# Side-chain changes in a nanobody designed against SdhE

The target was the FAD assembly factor SdhE from Gammaproteobacteria: MDKNQLRWRCRRGMRELDEAMLAYIDHHFDSATKPERELFVELLSLQDPTLFRLITGKDTDEHFQPLVDKITQTLQQKAAL

The starting binder was a 122-residue nanobody: QVQLVETGGGLVQAGGSLRLSCAASGNSIRNYDLGWYRQAPGKQRELVAAILDDGETLYADSVQGRFTISRDNAKNAVYLQMNSLTPEDTAVYFCNAETGSLRVRLRLKSYWGQGTQVTVSS

Structure prediction before any mutation:
């Protein structure tokens, strides 16, 4: 699946989730390994409340957490500008 | 197991209001994230509103300020109050329940109702 198709799927219609998913695409996707890109596609398949819990730190998951950490670090860096 | 039944759909004129109800049976909804999703013809199913097990609410940008989700754990029900309706709100609305526990994530069962039609005429 190409980057533009994934970028379109990152827009879920909720600002909090959109910002998080687009932050990954814009800052990490091009340098990511194939397994990490596949994990990101898997992350996009989660229901919005589940994704929200992961992105906001309400829940953690060993499978997704390295990816979630990259996303949250990117969001923190953007907010500090 | 959770069974979900939606009621309250129908035809309404633009600017009007509707209240959707979702009755759950088979298990308590207390520990579930609850949500309303909608699907218009030719579109993907999208989240409308969710209310987490701790009471936090989420809304799609397109309905923020117009729709209100609520839950009544004692009645085992979830509701969607829809105000200021427009024709773009026309869709089948589905009630959803999903456990928020990460310890059972791989066995997570998402439960869906059969849906209720909402039609907003101009």
């Amino acid at each position: 699946m190409d980057k533009n198709q994934l970028r379109w799927r990152c827009r879920r219609g909720m600002r909090e989730l959109d910002e998080a998913m687009l932050a990954y695409i814009d800052h990490h996707f091009d340098s990511a390994t194939k397994p990490e890109r596949e994990l990101f596609v898997e992350l996009l398949s989660l229901q919005d409340p589940t994704l929200f819990r992961l992105i906001t730190g309400k829940d953690t998951d060993e499978h997704f957490q390295p990816l979630v950490d990259k996303i949250t670090q990117t969001l923190q860096q953007k907010a500090a500008l | 197991q959770v069974q979900l039944v939606e009621t309250g759909g129908g035809l309404v004129q633009a600017g009007g209001s509707l209240r959707l109800s979702c009755a759950a049976s088979g298990n308590s909804i207390r520990n579930y994230d609850l949500g309303w999703y909608r699907q218009a013809p030719g579109k993907q199913r999208e989240l409308v509103a969710a209310i987490l097990d701790d009471g936090e609410t989420l809304y799609a940008d397109s309905v923020q300020g117009r729709f209100t989700i609520s839950r009544d754990n004692a009645k085992n029900a979830v509701y969607l109050q829809m105000n200021s309706l427009t024709p773009e709100d026309t869709a089948v609305y589905f009630c959803n329940a999903e456990t928020g526990s990460l310890r059972v994530r791989l066995r997570l069962k998402s439960y869906w109702g059969q849906g209720t039609q909402v039609t907003v005429s101009s």

Residues are numbered sequentially along each chain, without an antibody scheme. The target site comprised helical residues, including D48, P49, T50, F52 and R53, and loop residues, including M14, Q47 and K58 through F64. The nanobody met it with all three CDR loops and part of its framework.

All structures and binding outcomes were computed, not measured. Each round changed the baseline, the best binder so far.

## 1. G100A, L102I, R107P

In CDR3, G100 grazed target R53 and D59, L102 packed against target D59 and D61, and R107 had no lasting contact. The predicted effect on binding was unfavorable. No reliable pose emerged, leaving the cause unresolved.

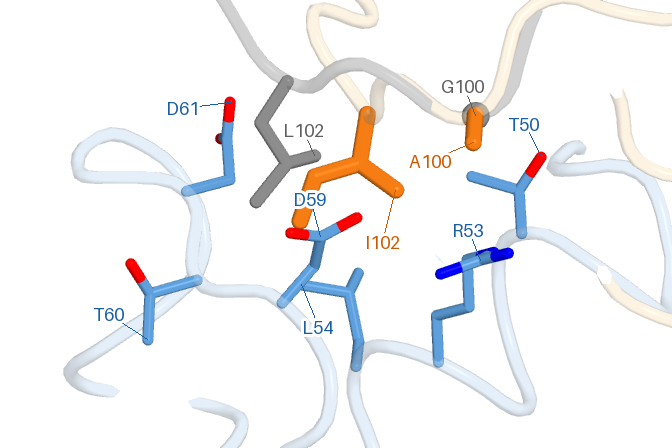
L102I and G100A near target R53, D59 and D61, with old side chains gray, new ones orange and target residues blue. Throughout, dashed lines are the polar contacts of just the one model drawn; only those that persist from model to model count as bonds in the text.

## 2. D33K, L58R, L102V, S110R

D33 in CDR1 formed a salt bridge with target R53, and L58 in CDR2 packed against target M14 and F52. L102 lay against the target's D59 loop, while S110 brushed target Q47. The variant was predicted to be looser than the baseline. Its placement was uncertain, but lysine facing arginine and a charge on a hydrophobic patch were plausible liabilities.

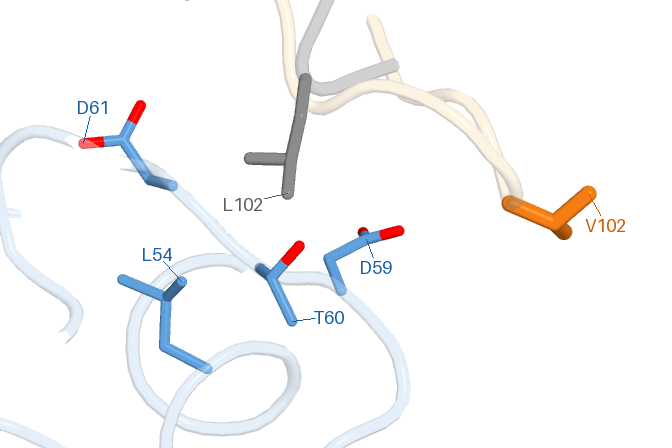
L102V near target L54 and D59–D61, overlaid on the baseline pose.

## 3. D33K, D54T, Y59L, G100R

D33 and D54 formed salt bridges with target R53 and K58, respectively. Y59 grazed target M14, and G100 sat near target R53. Modelled binding dropped, and no dependable pose remained. Removing acids and adding bases probably suited this positive patch poorly.

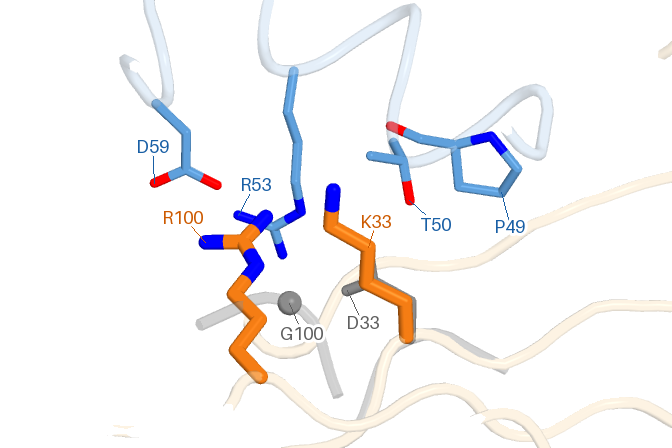
D33K and G100R near target R53 and D59, overlaid on the baseline pose.

## 4. G100K

G100, in marginal contact with target R53 and D59, was changed alone. The computed effect was unfavorable. Lysine could not be placed confidently, though its charge may have been repelled by target R53.

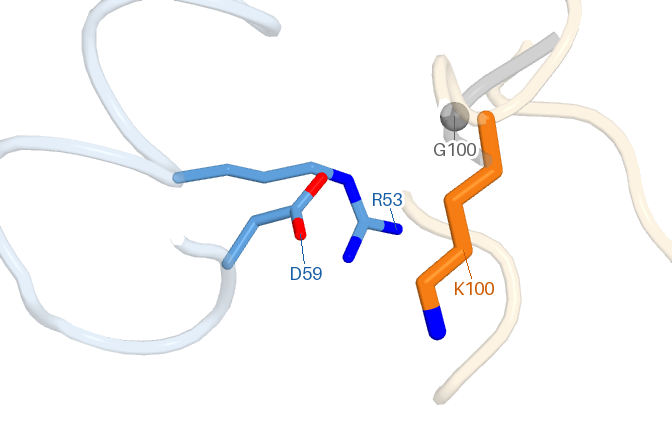
G100K beside target R53 and D59.

## 5. D33S, D53Q, G100E

Binder D33 and D53 both formed salt bridges with target R53, which G100 only skimmed. Predicted affinity was on par with the baseline, which was retained. In a shifted pose, S33 hydrogen-bonded to that arginine, E100 packed against it and Q53 had no steady partner. New packing by binder A50, L52 and E56 may have offset the lost bridges.

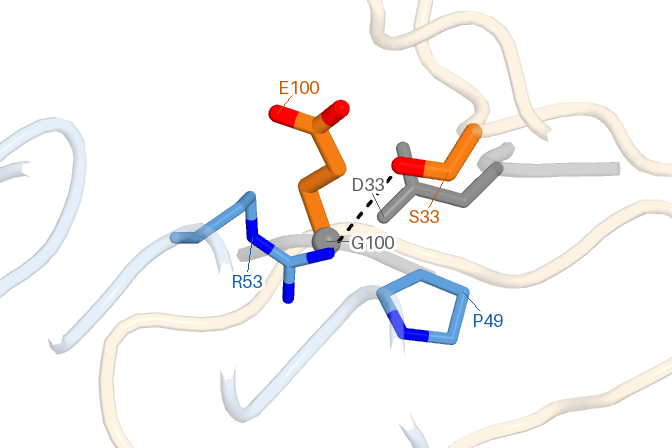
G100E and D33S near target P49 and R53.

## 6. L102P

L102 rested against target D59 and D61. With proline, computed binding stayed about level and the baseline stood. The pose was unreliable, so this was weak evidence that proline fitted.

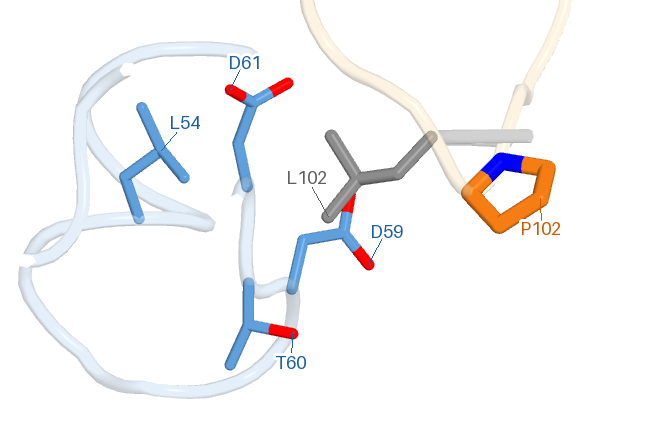
L102P near target L54 and D59–D61.

## 7. D33Y

The change replaced CDR1's salt-bridge partner for target R53 with an aromatic residue. The prediction was strongly favorable, and the variant became the baseline. Y33 packed on target P49 while hydrogen-bonding to R53. The pose shifted, bringing binder A50 against P49, and binder L52 against both target residues. Tyrosine probably suited this spot because its ring could cover the proline while its hydroxyl offered a polar partner.

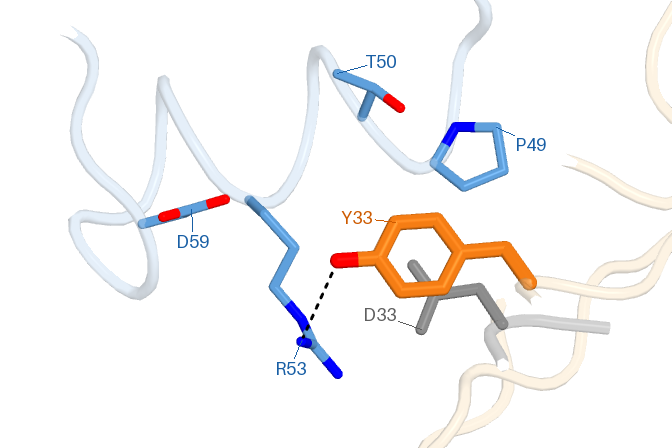
D33Y among target P49, T50, R53 and D59.

## 8. L58I, E98R, L102I

L58 now packed against target M14, P49 and F52, and L102 against target T50, L54 and D61. E98 in CDR3 touched target Q47 and hydrogen-bonded to T50. The variant was predicted to be far looser, and it lacked a trustworthy pose. Reversing the charge at 98 or altering the branching at 58 could have disrupted the fit.

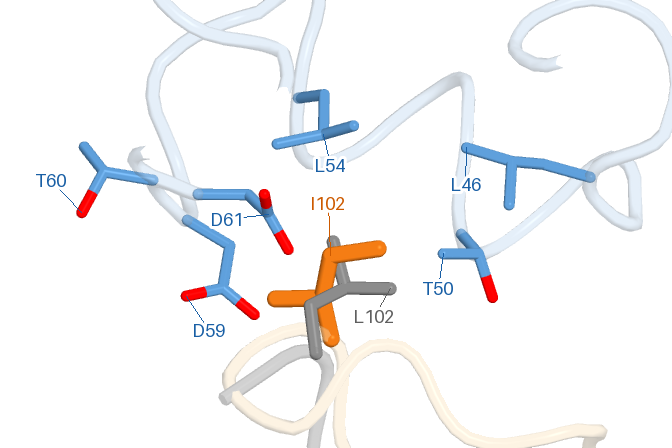
L102I near target T50, L54 and D61.

## 9. D54W, L58W, G100R

D54 now formed a salt bridge with target R53, L58 covered the patch around target M14, and G100 grazed target D59. Modelled binding fell sharply. No convincing complex resulted, perhaps because the bulky replacements crowded the interface and removed a charge pair.

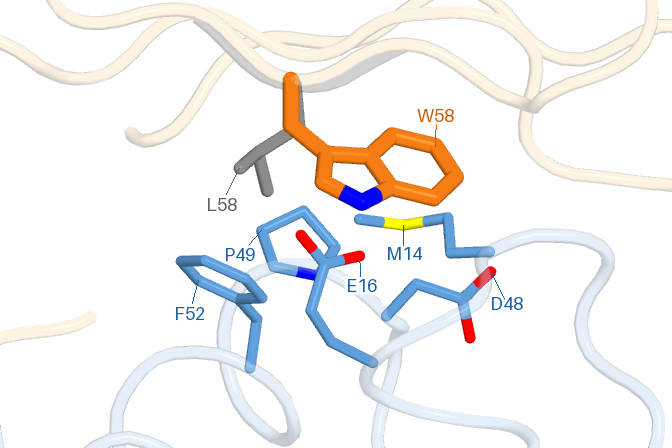
L58W near target M14, P49 and F52, overlaid on the baseline pose.

## 10. L58I, G100I, S110Q

L58 lay on the same hydrophobic patch, G100 skimmed target D59, and S110 hydrogen-bonded to target Q47. The computed effect was strongly unfavorable, with no settled pose. The recurrence of L58I suggested that leucine's shape mattered, although that change was never isolated.

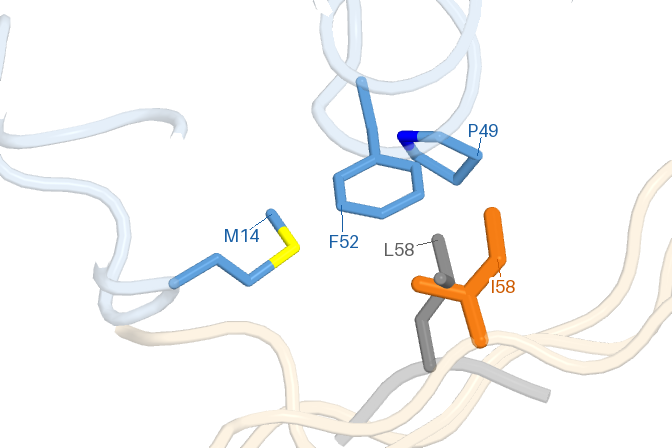
L58I beside target M14, P49 and F52.

## 11. Y59I, N96L, R103Y

Y59 brushed target M14, N96 hydrogen-bonded to target Q47, and R103 had no stable contact. Predicted binding was much looser than the baseline's. The pose was uncertain, but a leucine side chain could not have supplied asparagine's hydrogen bond.

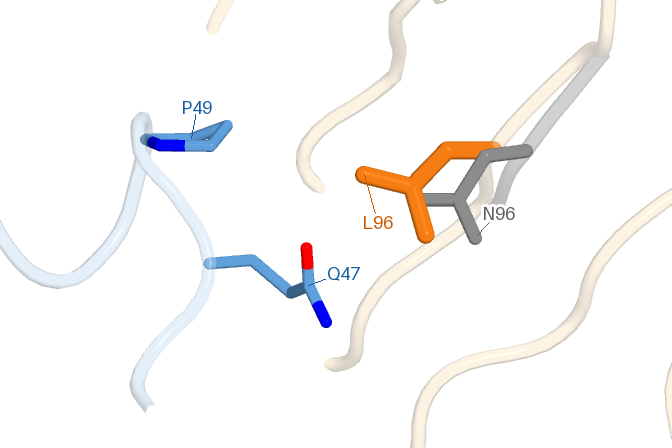
N96L near target Q47 and P49.

## 12. G100P, L102I, R103S, S110N

In CDR3, G100 grazed target D59, L102 packed on target T50, L54 and D61, R103 was unengaged, and S110 hydrogen-bonded to target Q47. Computed binding rose, and all four changes were carried forward. P100 and I102 had no steady contact, S103 brushed target D61, and N110 preserved the bond to Q47. Binder V104 gained packing on target L46 and T50 and a backbone hydrogen bond to target D61. The gain therefore probably reflected a rearranged loop.

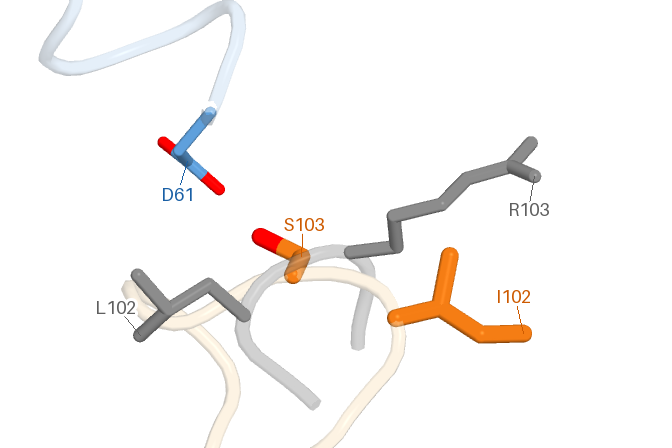
L102I and R103S near target D61, with the old binder overlaid on the new pose.

## 13. L106A

L106 in CDR3 had no persistent target contact. The predicted effect was neutral, and the baseline was kept. Alanine was equally unengaged, consistent with a position outside the interface.

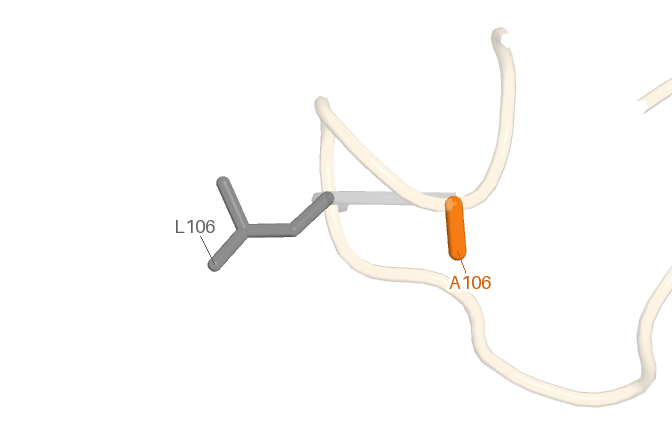
L106A, with the old binder overlaid on the new pose and no target residue close enough to draw.

## 14. P100A, V104R, R107S

P100 had no steady partner, V104 packed on target L46, T50, D61 and F64, and R107 grazed target T50. The variant was predicted to be tighter and became the baseline. None of the new residues held a contact, and binder R105 lost its contacts with target E42 and H63. However, I102 now packed on target L46 and T50, and S101 hydrogen-bonded to target D59. The loop had apparently reseated, with isoleucine taking over valine's role.

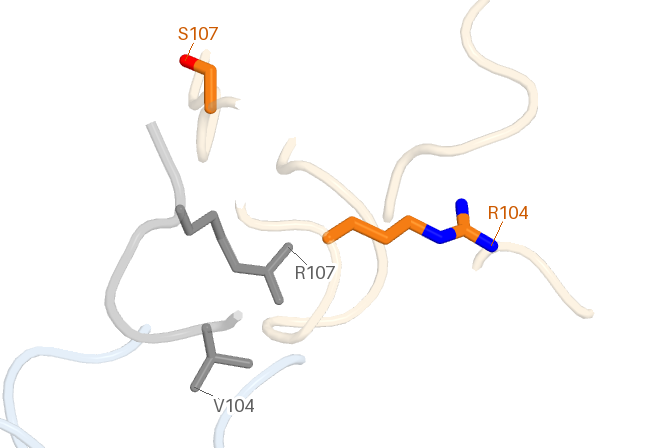
V104R and R107S, with the old binder overlaid on the new pose and no target residue close enough to draw.

## 15. Y33R, D54E, L58S, S103H

Y33 and L58 both packed on target P49, with L58 also covering M14 and F52. D54 paired with target R53, and S103 skimmed target D59 and T60. Modelled binding dropped steeply, without a reliable pose. Losing ring and leucine together plausibly stripped the proline of its cover.

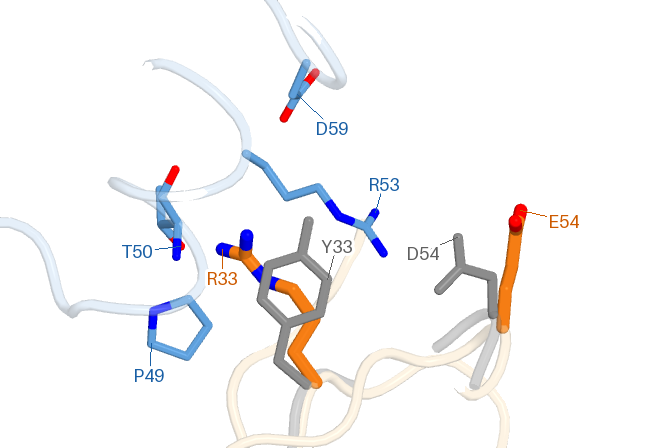
Y33R and D54E near target P49 and R53, overlaid on the baseline pose.

## 16. Y33D, I102V, S107R

Y33 packed on target P49, I102 nestled among target L46, T50, L54, D61 and F64, and S107 was unengaged. The prediction was strongly unfavorable. D33 touched P49 and regained its salt bridge, but binder D54 and E56 lost theirs with target R53, and binder L52 left P49. V102 kept a backbone bond to target D59 but no longer reached L46 or F64, while R107 remained unengaged. Reduced hydrophobic cover at both sites was a likely cause.

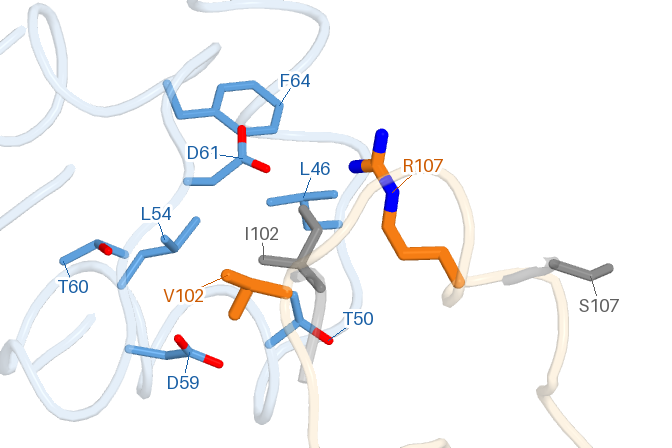
I102V and S107R, shown with target L46, T50, L54 and F64.

## 17. L52I, I102V, S103L

Binder L52 packed on target P49 and R53, I102 filled the patch beside target L46, and S103 brushed target D59 and T60. Predicted binding was far looser, and no credible pose emerged. The replacements at 52 and 102 remained hydrophobic, so shape and reach may have mattered.

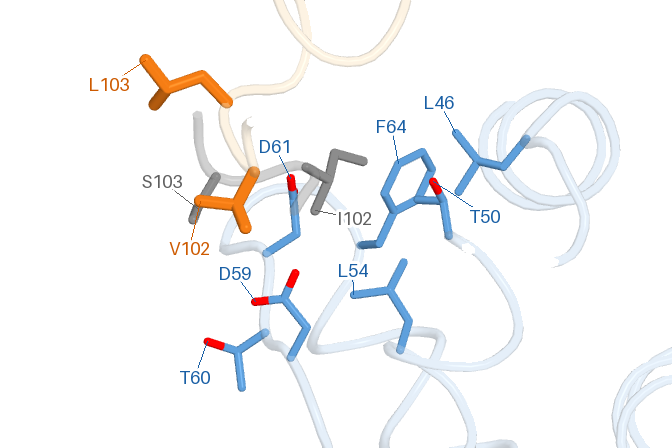
I102V and S103L, shown with target L46, D59, T60 and F64.

## 18. L52E, N96Y, E98H, I102Y

Binder L52 and I102 occupied those same packing sites. N96 and E98 hydrogen-bonded to target Q47, with E98 also bonding to T50. Computed binding fell greatly. With no secure pose, the cause could have been charge beside target P49, disrupted hydrogen bonds or crowding by the rings.

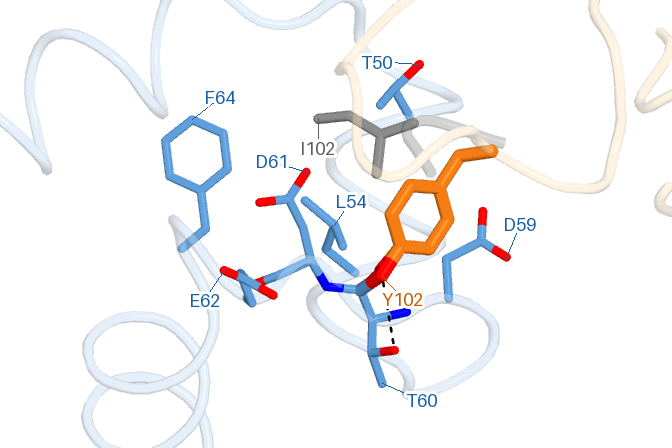
I102Y near target T50, L54, D61 and F64.

## What the target favored

The best design came from round 14: QVQLVETGGGLVQAGGSLRLSCAASGNSIRNYYLGWYRQAPGKQRELVAAILDDGETLYADSVQGRFTISRDNAKNAVYLQMNSLTPEDTAVYFCNAETASISRRLSLKNYWGQGTQVTVSS

It carried D33Y, G100A, L102I, R103S, V104R, R107S and S110N. It was predicted to bind far better than the start, with a moderately confident interface.

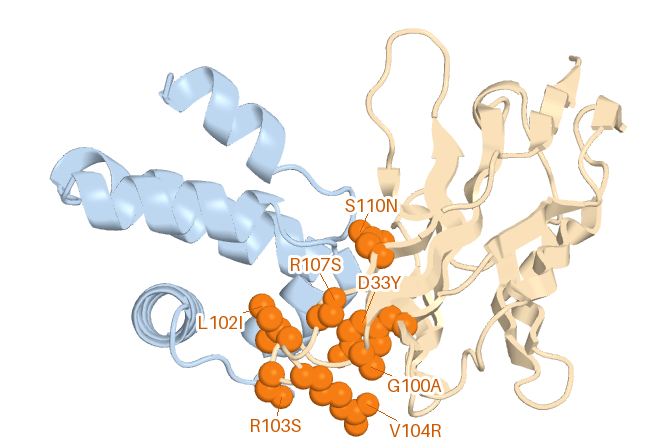
The final complex, with the target pale blue, the binder pale orange and side chains differing from the start as orange spheres.

The predictions favored hydrophobic cover around target P49, supplied by binder Y33, L52 and L58, with L58 extending to target M14 and F52. Only tyrosine's benefit was isolated. In CDR3, they favored isoleucine at 102 against target L46, T50, L54 and F64. This depended on context, since G100A and L102I had fared poorly alongside R107P in the starting design.

The favored polar arrangement placed the binder's acidic D53, D54 and E56 around target R53, with E56 also reaching K58. Binder Y37, N96, E98 and N110 supplied hydrogen bonds to target Q47, while S101 and R105 engaged target D59 and D61.

The predictions argued against lysine at binder position 100. Less directly, because changes came together, they disfavored basic residues at 33, arginine at 100, replacing L58, shortening I102 to valine and disturbing N96 or E98.